Reading an antibody interface on KhpA, substitution by substitution

The target is the RNA-binding protein KhpA from Spirochaetia: MSQATDFIEYVLENIVSQPDQLKLNEIEGPEESIIEVRVADEDVGKVIGKSGSVARALRNVVNAIGLKDDANYSVEIID

The starting design is an antibody Fv: VH: QVQLQESGAEVMKPGASVKISCKATGYVGRYIFFEWVKQRPGHGLEWIGEILLYDGDTYYNEKFKGKATFTADTSSNTAYMQLSSLTSEDSAVYYCARAHNEKNYWGQGTTLTVSS VL: DIELTQSPATLSVTPGDSVSLSCRASQSVGFDLHWYQQKSHESPRLLIKYARQSVSGIPSRFSGSGSGTDFTLSINSVETEDFGMYFCQQINSLPFTFGGGTKLEIK

The two are predicted to dock like this:
């Protein structure tokens, strides 16, 4: 697992109310690696945040990790 | 493979109201933001605001508060924007766009003409 | 509101030329900057997401760079299908404002 996936896991397990339902899957593609995020239904709003603020913050950090790693990461919240 | 279909062009009189629709087909997640964008000739793109389809949570650009009102119908995956108290300044093309999970899809645009 | 200033306003080029379009933000937006293309009578199309990330279905001649306040969209070897308007949009802070656009036209 990449540093990006580890970062998302660490943050989200401390935000969500049901961390045992937190699932992350990294799918490596030719132009990007997709980090799929699954959480309990009640936690989806916490992961997204008001007007997407939490999801955007997570994406900003993993974009910075990707720049260092010469990689493109995208984050998909699967509900 | 999301596609956004907007309602058809409208010609309206000053003072009236209009409701523009944006129907999404294809994958339908519960946490989908529909964004609305105004484009007048020579004025570029203006972000009007967004609505979260799932629960109807909204954000309006301050410039459009009182002008635009967003609603949504989750059963039909359709977002709506109502524009009230129309003036000639409201004549524009209005786009809906979907910005879920870093994908960005745009409707074909709805042309609104406000004339007396 | 974060203001985005795009330059130049118009860029006239011959097909085959390589060009760079600038977008400057009034305050830092990190990587939260998208690039769009809008051809005549069409909806905008996402070209580059989060300043530098490729978008599926977009030709590889399009690339993005920059962070913070200064961003560049590069088109390597412009093709005739590339002329039109190019917009940047910041998605860092509400409202998610657009730049004024750069018109890419064929000389």
């Amino acid at each position: 697992m990449s540093q990006a996936t580890d970062f998302i896991e660490y943050v989200l397990e401390n935000i969500v109310s049901q961390p045992d339902q937190l699932k992350l899957n990294e799918i490596e593609g030719p132009e990007e690696s997709i980090i799929e995020v699954r959480v309990a239904d009640e936690d989806v709003g916490k992961v997204i945040g008001k007007s997407g603020s939490v999801a955007r913050a997570l994406r900003n950090v993993v974009n910075a990790i990707g720049l260092k790693d010469d990689a493109n990461y995208s984050v998909e919240i699967i509900d | 493979q999301v596609q956004l279909q907007e309602s058809g062009a409208e010609v309206m009189k000053p003072g009236a109201s209009v409701k523009i629709s944006c129907k999404a087909t294809g994958y339908v997640g519960r946490y989908i933001f529909f964004e609305w964008v105004k484009q007048r000739p020579g004025h570029g793109l203006e972000w009007i605001g967004e609505i979260l389809l799932y629960d109807g949570d909204t954000y309006y650009n301050e410039k459009f508060k009182g002008k635009a009102t967003f609603t949504a119908d989750t059963s039909s995956n359709t977002a709506y924007m109502q524009l009230s108290s129309l003036t000639s300044e409201d004549s524009a093309v209005y786009y809906c766009a979907r910005a879920h999970n870093e994908k960005n899809y745009w409707g074909q645009g709805t042309t609104l003409t406000v004339s007396s | 509101d974060i203001e985005l200033t795009q330059s130049p306003a118009t860029l006239s080029v011959t097909p085959g030329d390589s060009v760079s379009l600038s977008c400057r933000a009034s305050q830092s937006v990190g990587f939260d900057l998208h690039w769009y293309q809008q051809k005549s009578h069409e909806s905008p199309r996402l070209l580059i997401k989060y300043a530098r990330q490729s978008v599926s279905g977009i030709p590889s001649r399009f690339s993005g760079s920059g962070s913070g306040t200064d961003f560049t969209l590069s088109i390597n070897s412009v093709e005739t299908e590339d002329f039109g308007m190019y917009f940047c949009q910041q998605i860092n802070s509400l409202p998610f404002t657009f730049g004024g656009g750069t018109k890419l036209e064929i000389k």

Numbering is sequential along each chain. Antibody residues carry a VH or VL label, and unlabelled residues belong to KhpA. Every structure and outcome here is a computer prediction, with no assay behind it.

The site spans helices, strands and loops. VH covers helical Val44, Gly45 and Ile48 and reaches the terminal Asp79. VL lies along the helix running through Arg56, Arg59, Asn63 and Leu67, and both chains meet the strand from Asn72 to Ile77. Each design is made from, and compared with, the best so far, called the working design.

Q: What do VL G30Q and R52E do together? VL Gly30 in CDR-L1 grazes Asn60. VL Arg52 in CDR-L2 hydrogen-bonds to Asn63, Ala71 and Asn72 and rests against Leu67.

A: The pair is a large predicted loss, and no reliable binding arrangement emerges. Reversing the charge of a well-connected arginine is a plausible cause, but the substitutions cannot be separated.

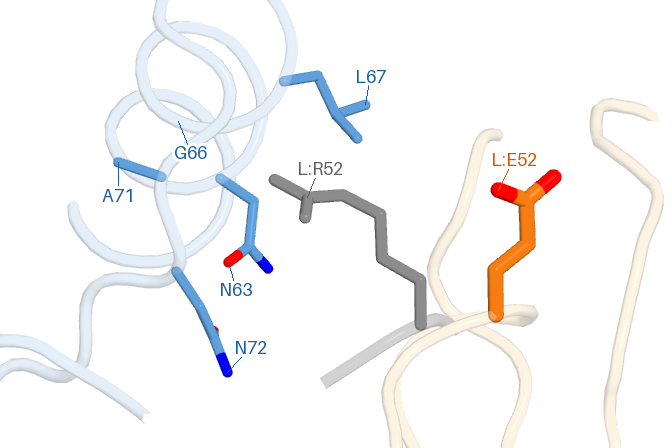
VL R52E near Asn63, Leu67, Ala71 and Asn72, with the old side chain gray, the new one orange and target residues blue. Only one of the repeated predictions is pictured each time, with dashes for its possible hydrogen bonds; the text counts only contacts that most of the models share.

Q: How does VH R30K fare? VH Arg30 in CDR-H1 forms a salt bridge with Asp41, and its backbone hydrogen-bonds to Asp79.

A: It is predicted to bind more tightly and becomes the working design. The lysine keeps the backbone bond and lets go of Asp41, while VH His100 gains a hydrogen bond to Asp79. Engaging Asp79 may be worth more than that salt bridge.

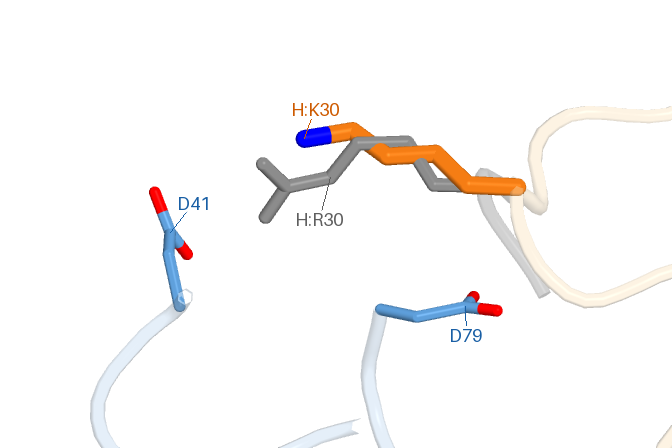
VH R30K with Asp41 and Asp79.

Q: What about VL D32N? VL Asp32 in CDR-L1 lies against Arg56 and hydrogen-bonds to Asn60.

A: This design underperforms badly in silico. The asparagine keeps the Asn60 bond but loses Arg56, and VH Tyr31 loses its contacts with Gly45 and Asp79. Removing a negative charge beside an arginine may unsettle the fit in this setting.

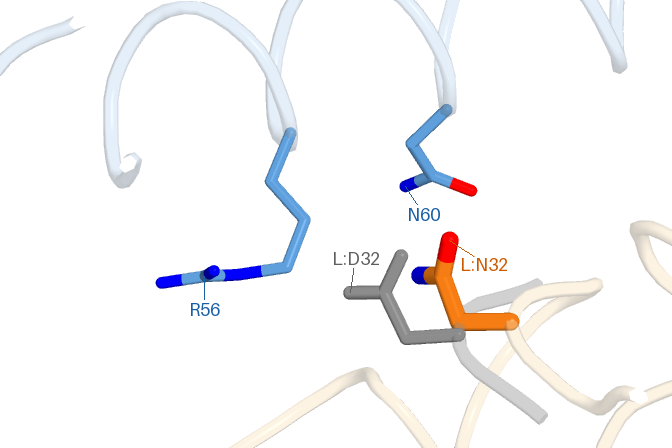
VL D32N with Arg56 and Asn60.

Q: What happens with VL R52N? The arginine touches Asn63, Leu67, Ala71 and Asn72.

A: The result is a much poorer predicted binder. The asparagine finds no lasting partner, and the bonds from VH His100 to Asp79 and VH Asn101 to Arg59 disappear. A short polar side chain seems ill suited to covering Leu67.

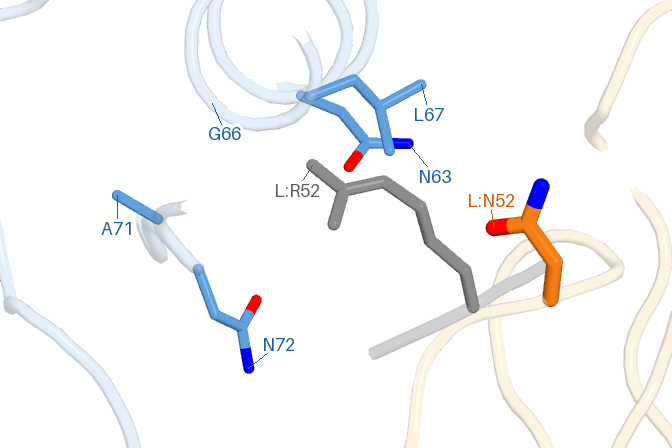
VL R52N with Asn63, Leu67, Ala71 and Asn72.

Q: And VL Y50K? VL Tyr50 in CDR-L2 lies against Arg59, and its backbone bonds to Asn63.

A: It is predicted to be very harmful, leaving no dependable model of the complex. An aromatic ring can lie favorably along an arginine, whereas lysine probably brings like charges together.

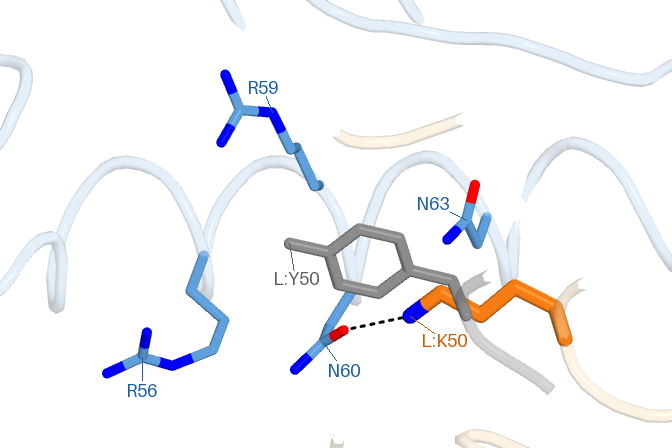
VL Y50K with Arg56, Arg59, Asn60 and Asn63.

Q: How do VH F33L and VL Q53K perform? VH Phe33 in CDR-H1 covers Ile48, Ser51 and Gly52. VL Gln53 in CDR-L2 bonds to the backbone of Tyr73.

A: Together they are predicted to bind more weakly. The lysine keeps the Tyr73 bond and adds one to Asn63, but the leucine makes no persistent contact. Losing the ring is the likelier cost, though neither substitution is tested alone.

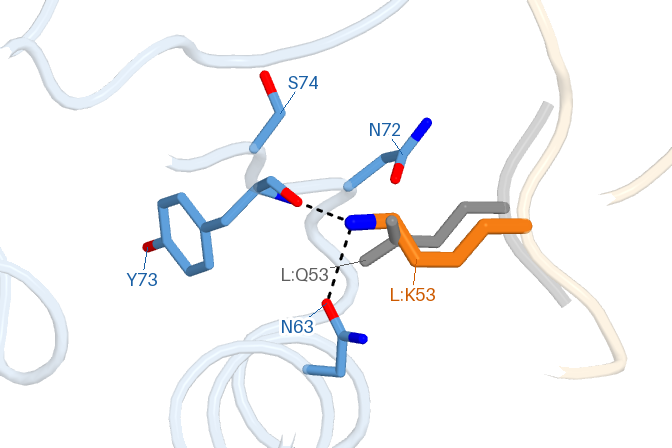
VL Q53K with Asn63, Asn72, Tyr73 and Ser74.

Q: What does VL D32S do? The aspartate contacts Arg56 and Asn60.

A: It is a predicted loss. Serine holds Asn60 but not Arg56, and the antibody shifts. VH Tyr31 moves toward Ile77 and Ile78, and the CDR-H1 backbone bonds to Asp79 break. As with asparagine, the missing charge may be responsible.

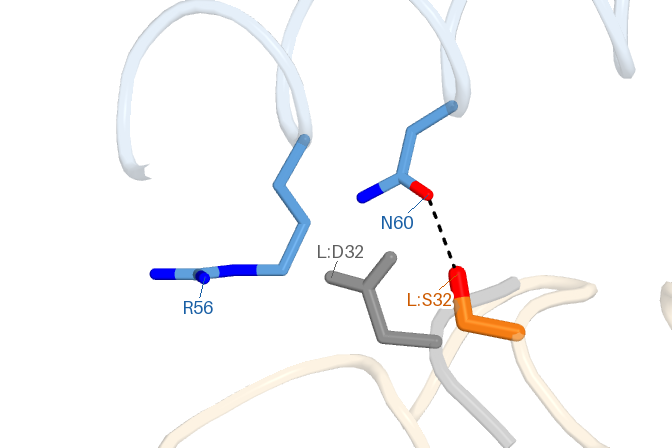
VL D32S with Arg56 and Asn60.

Q: What comes of VH Y31H with VL F31M? VH Tyr31 covers Val44, Gly45 and Ile48 and bonds to Asp79 through its backbone. VL Phe31 spreads over Asn60, Asn63, Ala64 and Leu67.

A: Predicted binding is far weaker. The histidine keeps most contacts but loses Gly45, while the methionine only brushes Asn60. Broad rings probably suit these helix surfaces, although the loss cannot be divided between the substitutions.

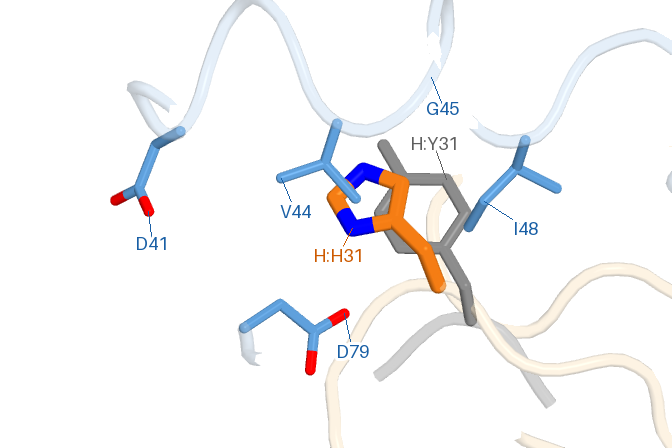
VH Y31H with Val44, Gly45, Ile48 and Asp79.

Q: How about VL Y50W? The tyrosine contacts Arg59 and Asn63.

A: The design underperforms in silico. Tryptophan touches Arg56, Arg59 and Asn63, but the backbone bond to Asn63 goes, as do bonds from VH Tyr31 and VH His100 to Asp79. The larger ring may nudge the rest of the interface out of place.

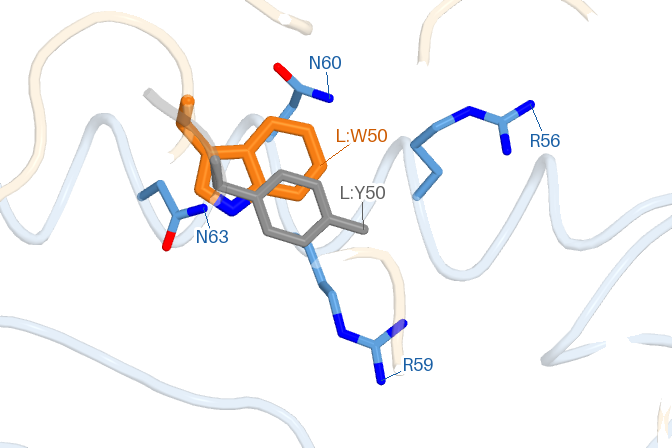
VL Y50W with Arg56, Arg59, Asn60 and Asn63.

Q: What is the effect of VH K103D? VH Lys103 in CDR-H3 forms a salt bridge with Glu76.

A: It is predicted to be helpful and is carried forward. The aspartate has no stable target contact, while VH His100 settles against Asp79. The contacts do little to explain the gain, though a more negative loop may suit nearby Arg59.

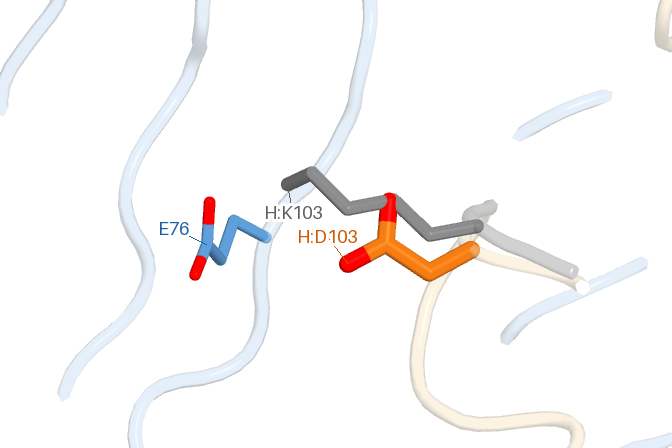
VH K103D with Glu76.

Q: How does VL R52N behave in this working design? The arginine still touches Asn63, Leu67, Ala71 and Asn72.

A: It is again a poorer predicted binder, by a smaller margin than before. The asparagine bonds to Asn63 but leaves Leu67 uncovered, which may be the important omission.

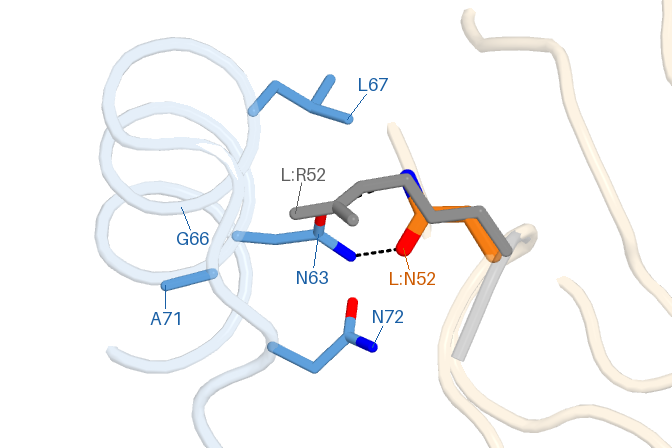
VL R52N with Asn63, Leu67, Ala71 and Asn72.

Q: What do VL D32N and Q53K do as a pair? VL Asp32 contacts Arg56 and Asn60, and VL Gln53 bonds to the Tyr73 backbone.

A: The pair outperforms in silico and joins the working design. The asparagine rests against Asn60. The lysine keeps Tyr73, bonds to Asn63 and lies along Asn72. VL Phe96 picks up Arg56, while VH Glu50 loses its bond to Ser51 and VL Lys49 its salt bridge to Glu32.

Both substitutions appeared earlier in designs that lost ground. The lysine's extra contacts may offset the missing aspartate, but VH K103D is also present now, so the credit cannot be assigned.

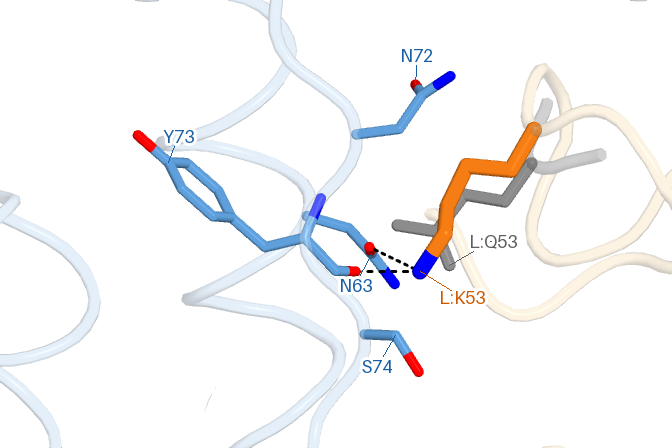
VL Q53K with Asn63, Asn72, Tyr73 and Ser74.

Q: What follows from VH G29D and E50V? VH Gly29 in CDR-H1 just reaches Asp79, and VH Glu50 in CDR-H2 skims Ser51.

A: A large predicted loss follows. Neither new residue holds a contact, and VH Lys30 and VH Tyr31 lose their backbone bonds to Asp79. The new aspartate could repel Asp79 or reshape the loop, though the valine may contribute too.

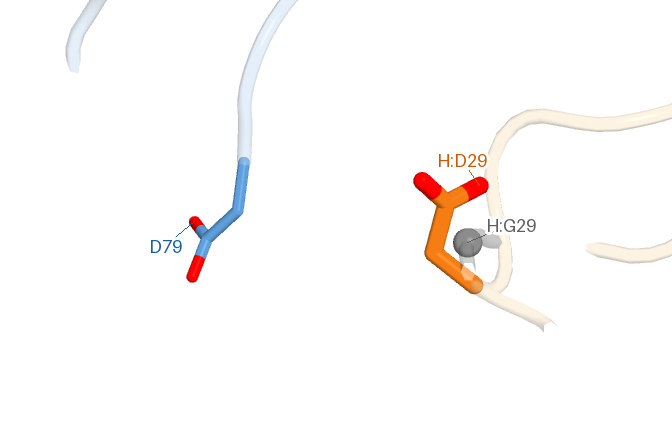
VH G29D with Asp79.

Q: How does VH E102M fare? VH Glu102 in CDR-H3 forms a salt bridge with Arg59, touches Ser74 and bonds to the Val75 backbone.

A: It is predicted to be severely harmful, and the antibody cannot be placed with confidence. Methionine has the length but lacks the carboxylate that probably ties the target's helix and strand to this loop.

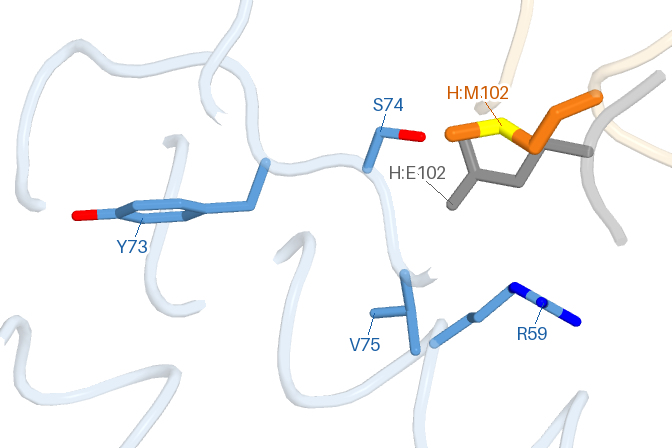
VH E102M laid onto the earlier design's pose, with Arg59, Ser74 and Val75.

Q: What about VL R52I? The arginine bonds to Asn72 and the backbones of Asn63 and Ala71, and leans on Leu67.

A: The substitution is predicted to be harmless, with no clear gain, so arginine stays. Isoleucine keeps only the Leu67 contact. Set beside the asparagine designs, this suggests that nonpolar contact with Leu67 matters more than the hydrogen bonds.

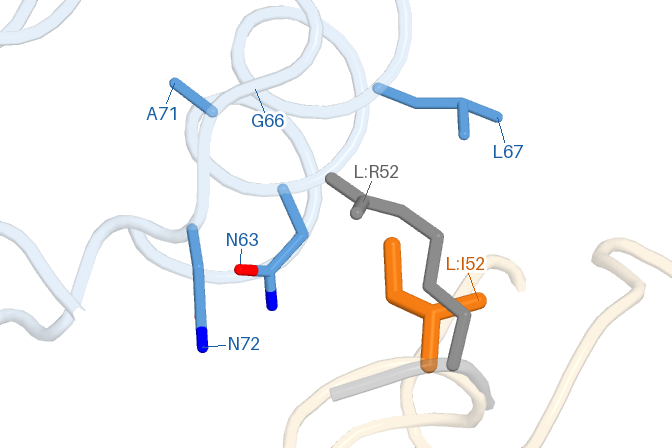
VL R52I with Asn63, Leu67, Ala71 and Asn72.

Q: What does VL I91Y do? VL Ile91 in CDR-L3 makes only glancing contact with Arg56.

A: Predicted binding is about the same, and the working design stands. Tyrosine lies against Arg56, while VH Asn101 loses its close contact with Ile77. The changes may cancel.

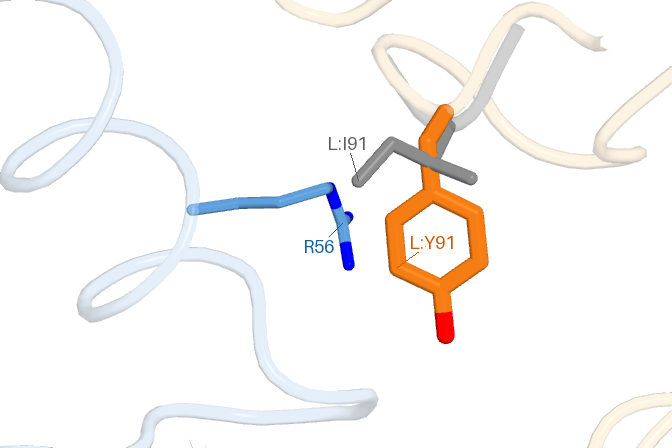
VL I91Y with Arg56.

Q: How do VL G30A and N32Q perform? VL Gly30 grazes Asn60, and VL Asn32 rests against it.

A: They are predicted to bind more weakly and are not kept. The alanine still only grazes Asn60. The glutamine touches Asn60 and adds a bond to the Arg56 backbone, but VH Asn101 loses close contact with Ile77. Extra bulk at either position may disturb the fit.

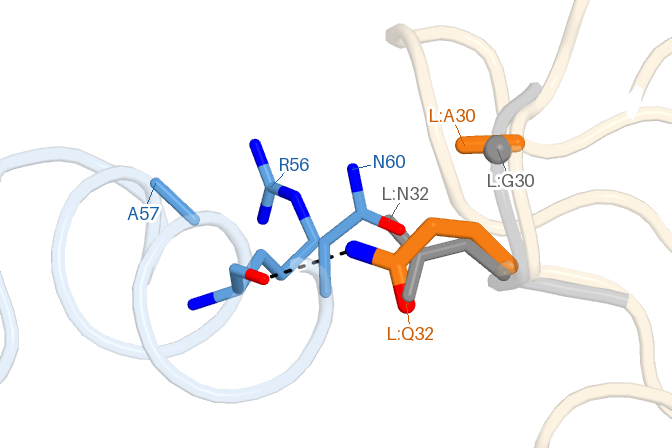
VL N32Q and G30A with Arg56, Ala57 and Asn60.

The best design overall carries VH R30K and K103D with VL D32N and Q53K. It has a confidently modelled interface and is a far better predicted binder than the start: VH: QVQLQESGAEVMKPGASVKISCKATGYVGKYIFFEWVKQRPGHGLEWIGEILLYDGDTYYNEKFKGKATFTADTSSNTAYMQLSSLTSEDSAVYYCARAHNEDNYWGQGTTLTVSS VL: DIELTQSPATLSVTPGDSVSLSCRASQSVGFNLHWYQQKSHESPRLLIKYARKSVSGIPSRFSGSGSGTDFTLSINSVETEDFGMYFCQQINSLPFTFGGGTKLEIK

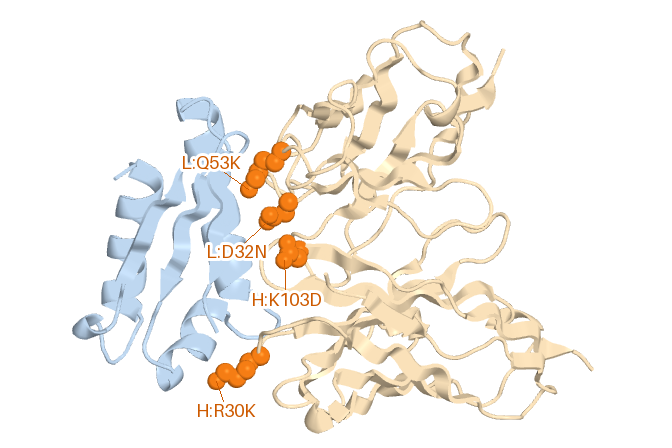
The final complex, with KhpA pale blue, the antibody pale orange and side chains that differ from the start as orange spheres.

So what does KhpA want from a binder? Around Arg59, the predictions favor an acid at VH 102 and tyrosine at VL 50, with VH Asn101 linking Arg59 to the strand. They also favor keeping VH Tyr31, VH Phe33 and VL Phe31 as aromatic cover for the helices, though these were only changed in pairs. VL 52 appears to need enough nonpolar surface to meet Leu67, which arginine and isoleucine both supply.

Asp79 is held by the backbone of VH Lys30 and VH Tyr31 and by VH His100, and many poorer predicted binders lose part of that grip. The predictions prefer lysine to arginine at VH 30 and aspartate to lysine at VH 103, although each choice gives up a salt bridge. Asparagine at VL 32 is favored only in the design that also has VL Lys53 and VH Asp103.

The predictions argue against lysine or tryptophan at VL 50, asparagine at VL 52, methionine at VH 102 and removing the VL 32 acid on its own. Less certainly, they disfavor an acid at VH 29 or VL 52 and added bulk at VL 30 and VL 32.